# Side-chain changes in a nanobody against a Pseudoxanthomonas cytochrome c

The target is a mono/diheme cytochrome c family protein from Pseudoxanthomonas, possibly a single domain of it: MGASGQAADAVPFTAQQSAQGARVYAQHCAACHGQQLEGFSGPVLAGPAFYGREMGVPLHATFQYMAREMPVGRPGSLRREDYAALMALILEKNGYPAGDVALDYDTALHADAPLYFHRP

The starting binder is a 121-residue nanobody: QVQLVESGGGLVQPGGSLRLSCAASGIDIADYFVGWYRQAPGKQRELVARSNPASRALYADSVKGRFTISRDNDKSTVYLQMNSLKPEDTAVYYCNIKLERFLGIGDYESWGQGTQVTVSS

A model of the two together, with the target as the first chain:
Amino acid sequence: MGASGQAADAVPFTAQQSAQGARVYAQHCAACHGQQLEGFSGPVLAGPAFYGREMGVPLHATFQYMAREMPVGRPGSLRREDYAALMALILEKNGYPAGDVALDYDTALHADAPLYFHRP
Amino acid sequence: QVQLVESGGGLVQPGGSLRLSCAASGIDIADYFVGWYRQAPGKQRELVARSNPASRALYADSVKGRFTISRDNDKSTVYLQMNSLKPEDTAVYYCNIKLERFLGIGDYESWGQGTQVTVSS
Repeated sequence: MGASGQAADAVPFTAQQSAQGARVYAQHCAACHGQQLEGFSGPVLAGPAFYGREMGVPLHATFQYMAREMPVGRPGSLRREDYAALMALILEKNGYPAGDVALDYDTALHADAPLYFHRP
Repeated sequence: QVQLVESGGGLVQPGGSLRLSCAASGIDIADYFVGWYRQAPGKQRELVARSNPASRALYADSVKGRFTISRDNDKSTVYLQMNSLKPEDTAVYYCNIKLERFLGIGDYESWGQGTQVTVSS
């Protein structure tokens, strides 16, 4: 990807990938983070209470921590494709557009695009 | 500059009810987790009730079915309705607001001064 502002914000993932993420999320994550990623016993992952544009952190920071430390009871225990699918869900719920190119695990580990909630 | 001021505590008989209020100033509570904690003498502060920004509540097992947390974002006020009070509920009750997002960048937490609740026959 080029180093333009819009190119730096582009993150590939597919709607099918996000749907797989939703199934994994319901099974492993929703009890702590809420059914709509809104936070519950655990912190917010998406929505109006998430980071705004000025506070967005690099996507790789979120992904690396998630892949290493989550789920809390069994850190790092999911398949690599499931972590990528979870990241796709988080992107979709924060207003990033789905496209035709899947997000793979290694891309997510190094993605510099900021992660924040896109207000409608 | 954020201030949380609890009120509504007092002495009540077992089986009675109290409603605690927490007035927040200097902050818009809408995007925050809001909560009530309590601390009896010599014990650690423990969670009583917590409401996420979407107003879904989590309760300690010891108070489920008896206590209800609520909020009024327009008045910047958090409430705890306490019914069927027991001597074991005797404690100082503290209001809490916090912002918790994944990775915790710029997260925030504030506490009130506490209000005494005493349940005694």

The site combines target loops, chiefly Glu38 to Tyr51, with helical residues including His33, Ala61, Thr62, Tyr65 and Met66. The binder's CDR1 and CDR2 gather around target Phe40, while CDR3 hydrogen-bonds to target Val44 and Tyr51 and reaches the helices. Numbering is sequential along each chain and follows no antibody scheme.

All structures and binding outcomes here come from computation, not from experiment. Each mutant is made from, and compared with, the baseline, meaning the best design up to that point.

## p.Arg56Asn

The p.Arg56Asn mutant ranks level with the baseline, which stays. Like arginine, asparagine at this CDR2 position rests against target Phe40, and it adds a hydrogen bond to target Glu38. The bond brings no evident gain, perhaps because it only replaces bonds to water.

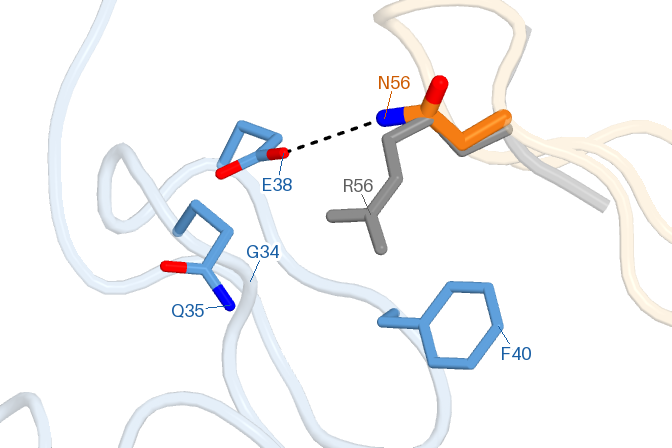
Close-up of p.Arg56Asn near target Glu38 and Phe40, with the old side chain gray, the new one orange and target residues blue. Only one of the repeated predictions is pictured each time, with dashes for its possible hydrogen bonds; the text follows the consensus of the predictions, so the two can differ.

## p.Glu100Arg and p.Leu103Ile

Together, p.Glu100Arg and p.Leu103Ile rank far worse. In the baseline's CDR3, Glu100 lies against target Pro43 and forms a main-chain hydrogen bond with target Val44, while Leu103 meets target Ala61 and Tyr65. The mutant cannot be placed reliably, so the effects of charge reversal and altered branching remain entangled.

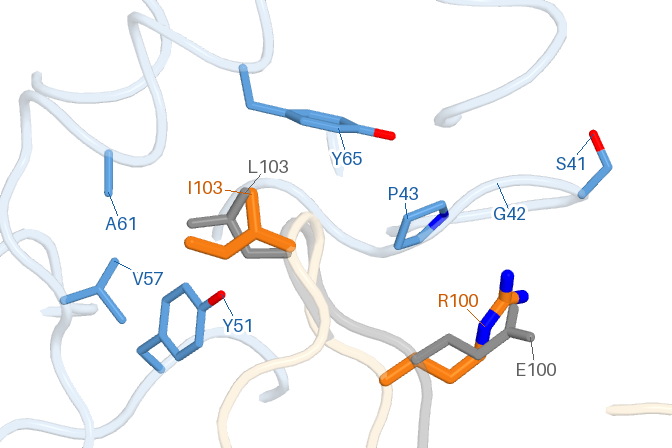
Close-up of p.Glu100Arg and p.Leu103Ile with target Pro43, Ala61 and Tyr65.

## p.Phe33Tyr

The change p.Phe33Tyr is expected to reduce affinity sharply. Phe33 of CDR1 nestles against target Gly39, Phe40 and Val44, whereas tyrosine only grazes target Glu38, Gly39 and Val44. This largely nonpolar niche probably cannot accommodate the added hydroxyl.

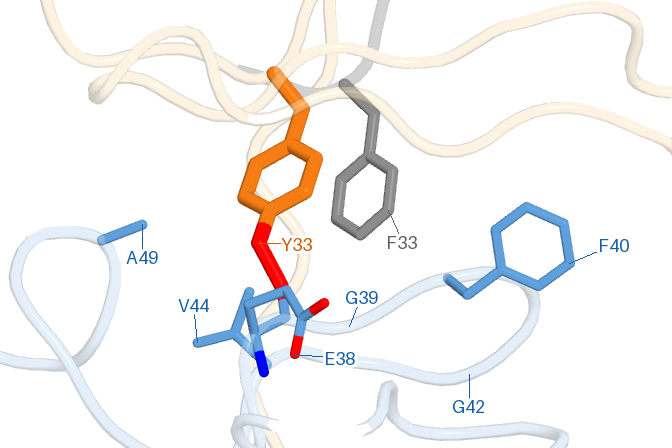
Close-up of p.Phe33Tyr among target Glu38, Gly39, Phe40 and Val44.

## p.Asp31Val and p.Asn52Tyr

With p.Asp31Val and p.Asn52Tyr, the nanobody is much less likely to bind, by the model, and its position is uncertain. Asp31 of CDR1 only brushes target Pro48 and Ala49, but Asn52 of CDR2 hydrogen-bonds to the backbone of target Gly39 and touches target Phe40. A bulky ring at 52 is the more obvious suspect, although the pair cannot establish this.

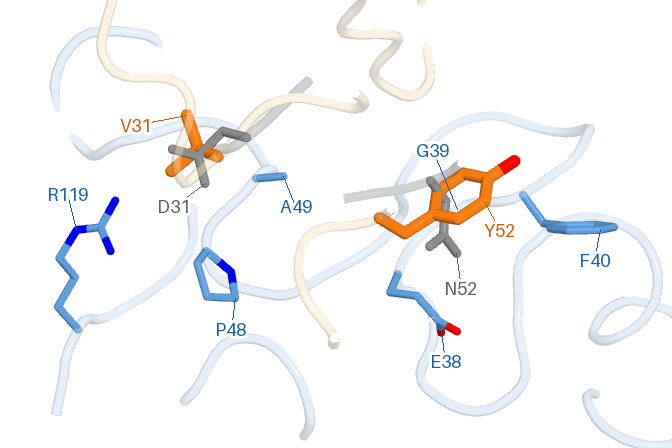
Close-up of p.Asp31Val and p.Asn52Tyr with target Gly39, Phe40, Pro48 and Ala49.

## p.Asn52Gln

The p.Asn52Gln mutant ranks worse. Glutamine keeps the hydrogen bond to target Gly39 but leans on target Glu38 instead of Phe40, and binder Phe33 also loses Phe40. A new salt bridge from binder Asp31 to target Arg119 does not compensate. The extra methylene seems to disturb the fit around the target's ring.

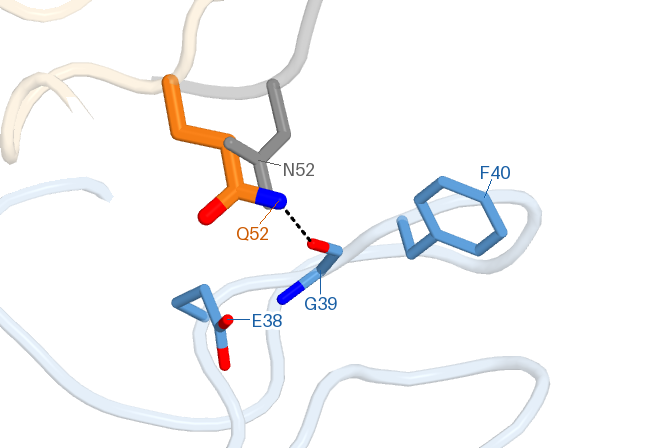
Close-up of p.Asn52Gln beside target Glu38, Gly39 and Phe40.

## p.Tyr32Phe and p.Leu103Pro

Combining p.Tyr32Phe with p.Leu103Pro gives a far worse rank and no dependable binding geometry. Tyr32 of CDR1 has no persistent target contact, whereas Leu103 lies against the target helix at Ala61 and Tyr65. Proline may shorten that reach and constrain CDR3, though a contribution from position 32 is not excluded.

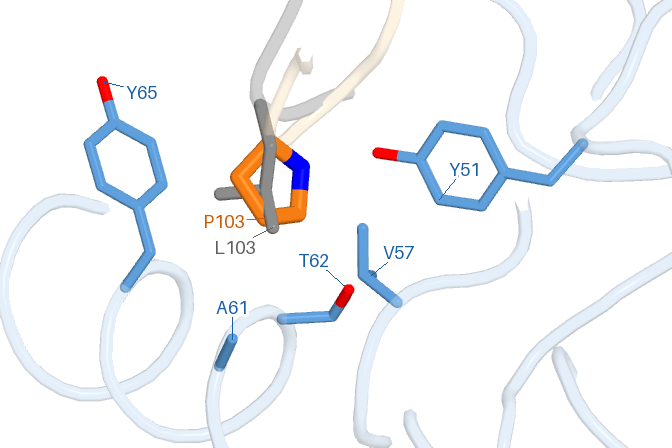
Close-up of p.Leu103Pro near target Ala61, Thr62 and Tyr65.

## p.Asn52Met

A large drop in affinity is predicted for p.Asn52Met. Methionine touches target Phe40 but gives up the hydrogen bond to target Gly39. Binder Phe33 again loses Phe40, while binder Asp31 settles against target Pro48. Comparison with glutamine suggests that both the short length and the amide of asparagine matter.

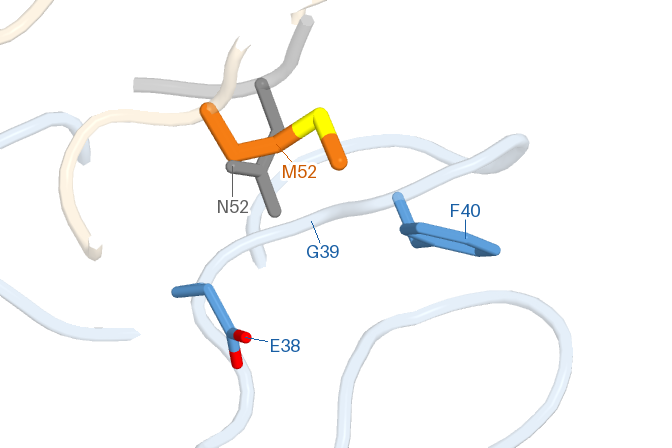
Close-up of p.Asn52Met beside target Glu38, Gly39 and Phe40.

## p.Leu103Ile

Alone, p.Leu103Ile ranks worse. Isoleucine retains target Ala61 and Tyr65 and adds Tyr51 and Thr62. However, binder Glu100 loses its main-chain bond to target Val44, and binder Arg101 leaves target Phe50. Branching close to the backbone may displace CDR3, costing more than the new contacts return.

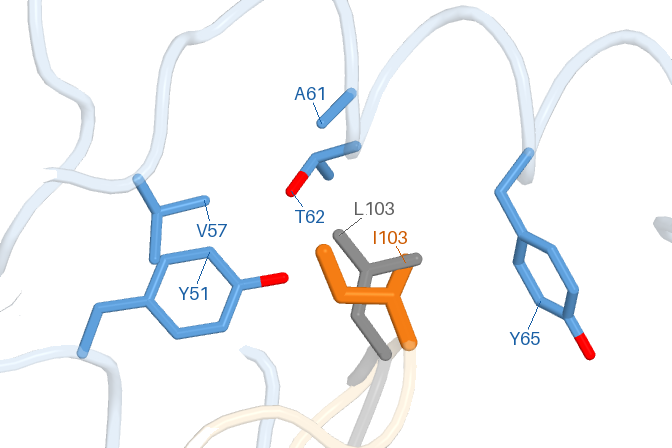
Close-up of p.Leu103Ile among target Tyr51, Ala61, Thr62 and Tyr65.

## p.Phe33Pro

The model makes the p.Phe33Pro mutant far less likely to bind and cannot position it with confidence. Proline removes the ring that covers target Gly39, Phe40 and Val44, and may also distort the binder's backbone.

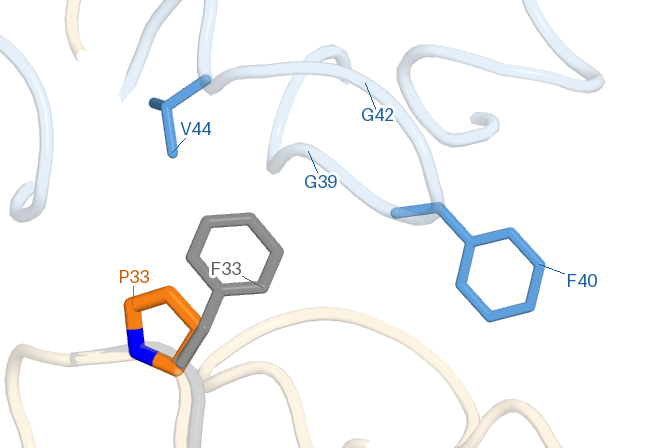
Close-up of p.Phe33Pro, laid onto the earlier design's pose, with target Gly39, Phe40 and Val44.

## p.Arg50Met

The change p.Arg50Met is expected to reduce affinity. Binder Arg50, in CDR2, hydrogen-bonds to the backbone of target Phe40, whereas methionine offers that residue only nonpolar contact. The loss could reflect the missing bond, the missing charge or a poorer local fit.

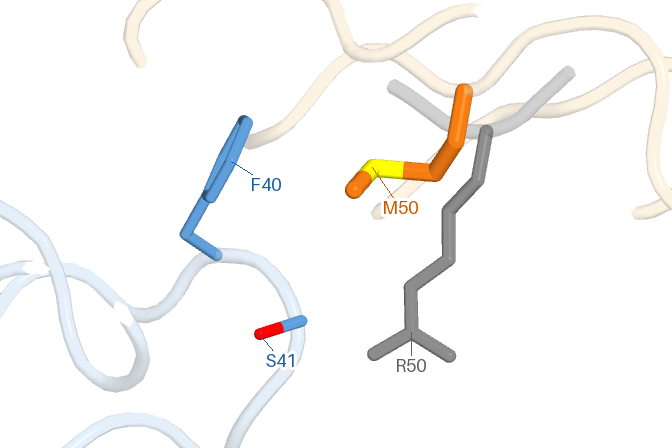
Close-up of p.Arg50Met next to target Phe40 and Ser41.

## p.Leu58Ile and p.Leu103Gly

The mutant carrying p.Leu58Ile and p.Leu103Gly ranks far worse, with no trustworthy placement. Leu58 of CDR2 normally adjoins target Phe40, and glycine at 103 leaves no side chain for target Ala61 and Tyr65. Both ends of the interface are altered, so neither change can take the blame alone.

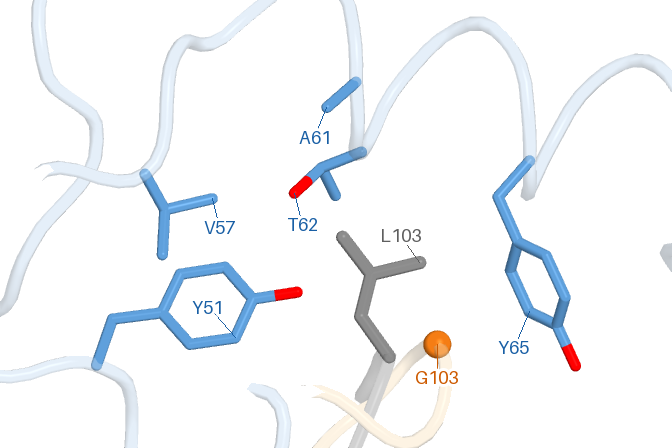
Close-up of p.Leu103Gly near target Ala61, Thr62 and Tyr65.

## p.Asp31Tyr

Predicted affinity is essentially unchanged by p.Asp31Tyr, and the baseline is retained. Tyrosine makes fuller contact with target Pro48 and Ala49 than aspartate does. This patch may be too peripheral for extra coverage to matter.

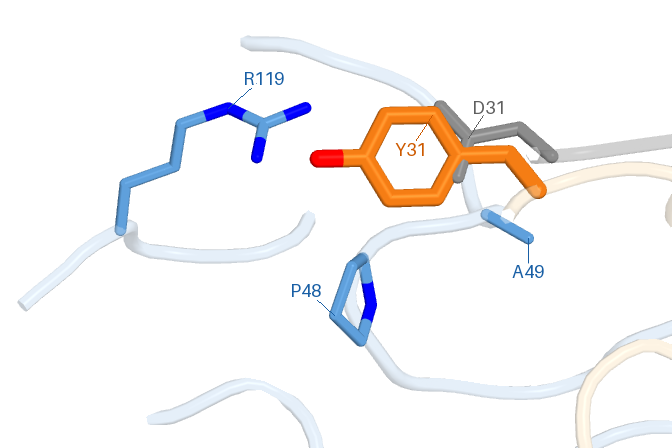
Close-up of p.Asp31Tyr with target Pro48, Ala49 and Arg119.

## p.Phe33Val and p.Ile105Val

The pair p.Phe33Val and p.Ile105Val ranks far worse. Valine at 33 loses target Gly39 and Val44 and scarcely reaches Phe40, while binder Arg50 loses its bond to that residue. In CDR3, valine at 105 keeps its backbone hydrogen bond and contact with target Tyr51 but falls short of target Val57. Both smaller side chains plausibly loosen the fit, in unknown proportion.

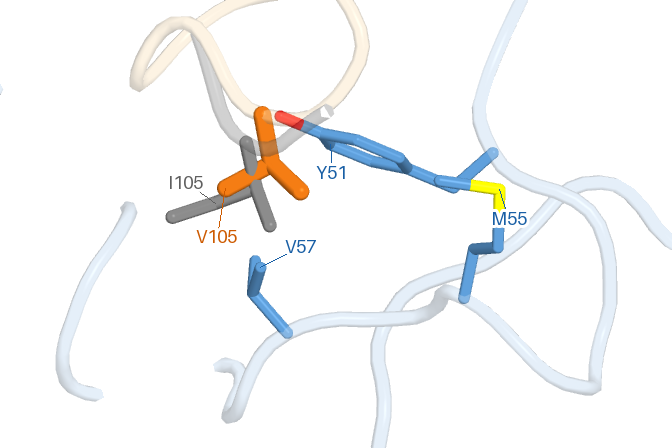
Close-up of p.Ile105Val near target Tyr51, Met55 and Val57.

## p.Phe102Gly

With p.Phe102Gly, binding becomes far less likely, by the model, and no convincing complex emerges. Phe102 of CDR3 sits among target His33, Leu45, Thr62, Tyr65, Met66 and Met70, its backbone bonded to target Val44 and Tyr51. Glycine would empty this mostly hydrophobic pocket and slacken the loop, which suggests that the ring is an anchor.

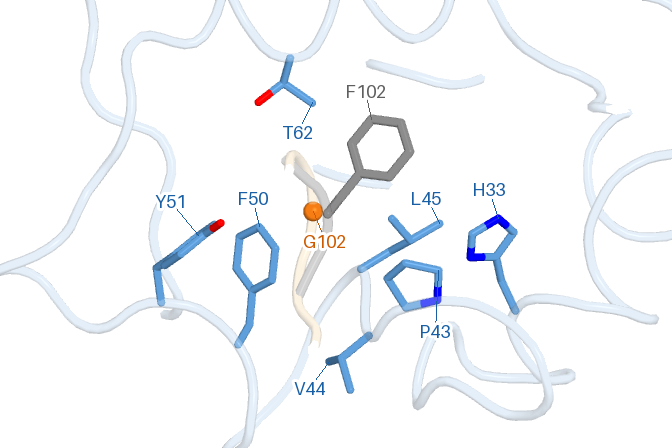
Close-up of p.Phe102Gly with target His33, Val44, Leu45, Tyr51 and Thr62.

## p.Pro53Leu and p.Ala54Leu

The changes p.Pro53Leu and p.Ala54Leu rank better, and both enter the baseline. The original CDR2 residues only skim target Glu38. Leu53 now reaches target Ala49, and Leu54 lies along target Glu38, presumably against its methylene groups. The longer side chains probably bury more surface, though their separate contributions are unknown.

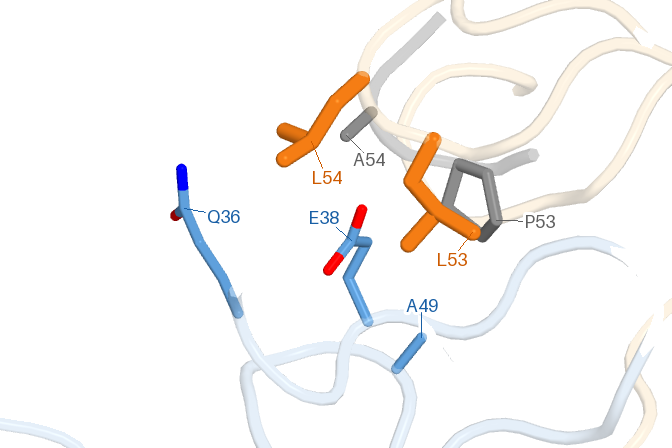
Close-up of p.Pro53Leu and p.Ala54Leu with target Gln36, Glu38 and Ala49.

## p.Ile105Pro

Against the new baseline, p.Ile105Pro ranks far worse. Proline keeps a backbone hydrogen bond to target Tyr51 but loses isoleucine's nonpolar contact with target Tyr51 and Val57. Binder Phe102 also loses its bond to target Tyr51, suggesting that the disturbance spreads along CDR3.

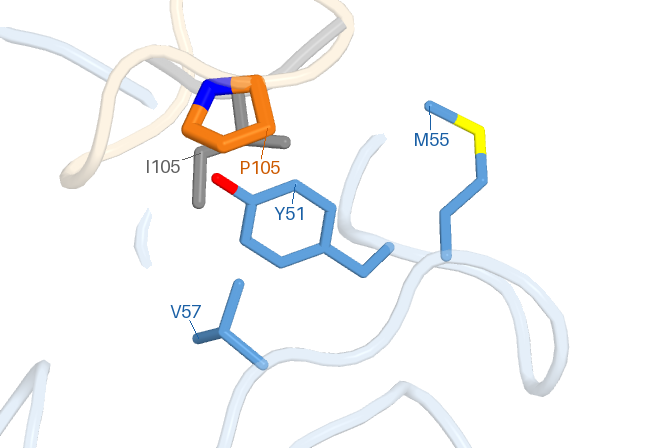
Close-up of p.Ile105Pro near target Tyr51, Met55 and Val57.

## p.Glu100Trp

The change p.Glu100Trp is expected to enhance affinity and is carried forward. Tryptophan preserves the contact with target Pro43 and the main-chain bond to target Val44, and extends over target Ser41 and Gly42. A broad ring probably suits this stretch, where small residues leave the backbone accessible. Binder Arg50 loses its hydrogen bond to target Phe40, so that bond appears dispensable in this setting.

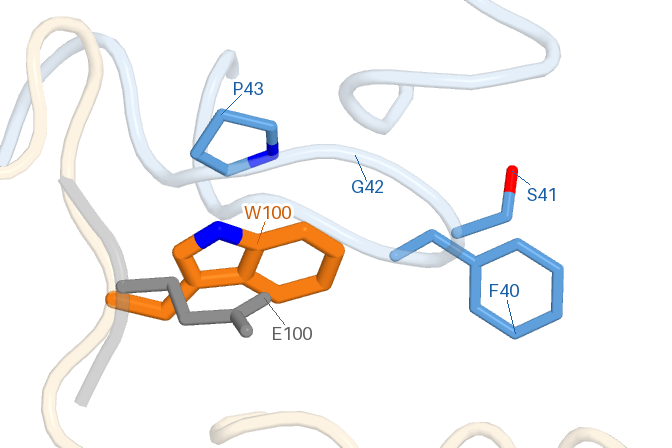
Close-up of p.Glu100Trp with target Ser41, Gly42 and Pro43.

## p.Asp31Glu and p.Leu103Phe

Adding p.Asp31Glu and p.Leu103Phe gives a mutant that ranks far worse. Glu31 contacts target Pro48 and forms a salt bridge with target Arg119. Phe103 adds target Val57 to the Ala61, Thr62 and Tyr65 that leucine touches in this baseline, but binder Phe102 loses target His33 and Met70. The larger neighbor may lever the anchor partly from its pocket, although neither change is tested alone.

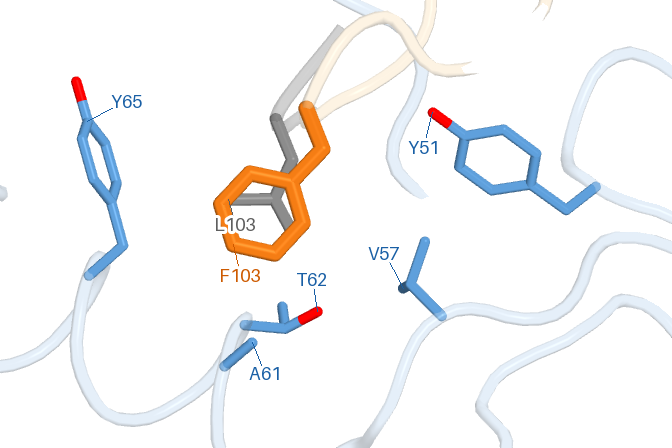
Close-up of p.Leu103Phe among target Val57, Ala61, Thr62 and Tyr65.

## The final design

The best design carries p.Pro53Leu, p.Ala54Leu and p.Glu100Trp: QVQLVESGGGLVQPGGSLRLSCAASGIDIADYFVGWYRQAPGKQRELVARSNLLSRALYADSVKGRFTISRDNDKSTVYLQMNSLKPEDTAVYYCNIKLWRFLGIGDYESWGQGTQVTVSS

It ranks far better than the starting nanobody, and its interface is predicted with confidence. In this complex, binder Leu54 also reaches target Gln36.

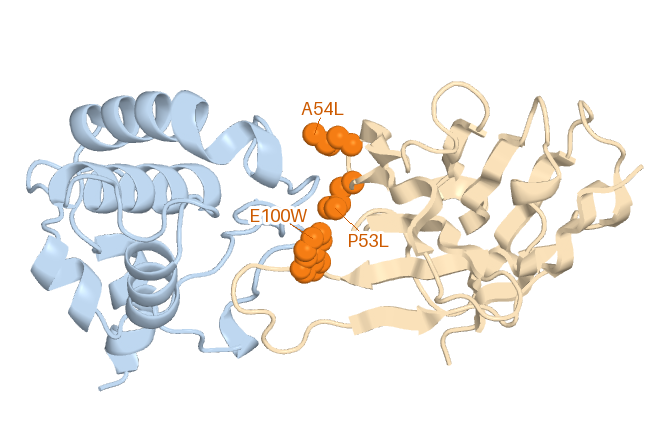
The whole final complex, with the target pale blue, the binder pale orange and side chains that differ from the start as orange spheres.

## What the target wants from a binder

The predictions favor a hydrophobic CDR3 held by backbone hydrogen bonds to target Val44 and Tyr51. Binder Phe102 fills the pocket, Leu103 meets the helix and Ile105 covers target Tyr51 and Val57. Around target Gly39 and Phe40, they favor phenylalanine at binder position 33, the short amide of asparagine at 52, and arginine over methionine at 50.

The predicted gains come from covering more surface beside this core, with tryptophan at binder position 100 and leucines together at 53 and 54. Binder positions 31 and 56 tolerate tyrosine and asparagine, respectively, without benefit.

The predictions argue against removing the binder's ring at 102, adding a hydroxyl or losing the ring at 33, lengthening residue 52, replacing Leu103 or placing proline at 105. Extra contacts, even salt bridges, do not rescue mutants in which the core interactions slip.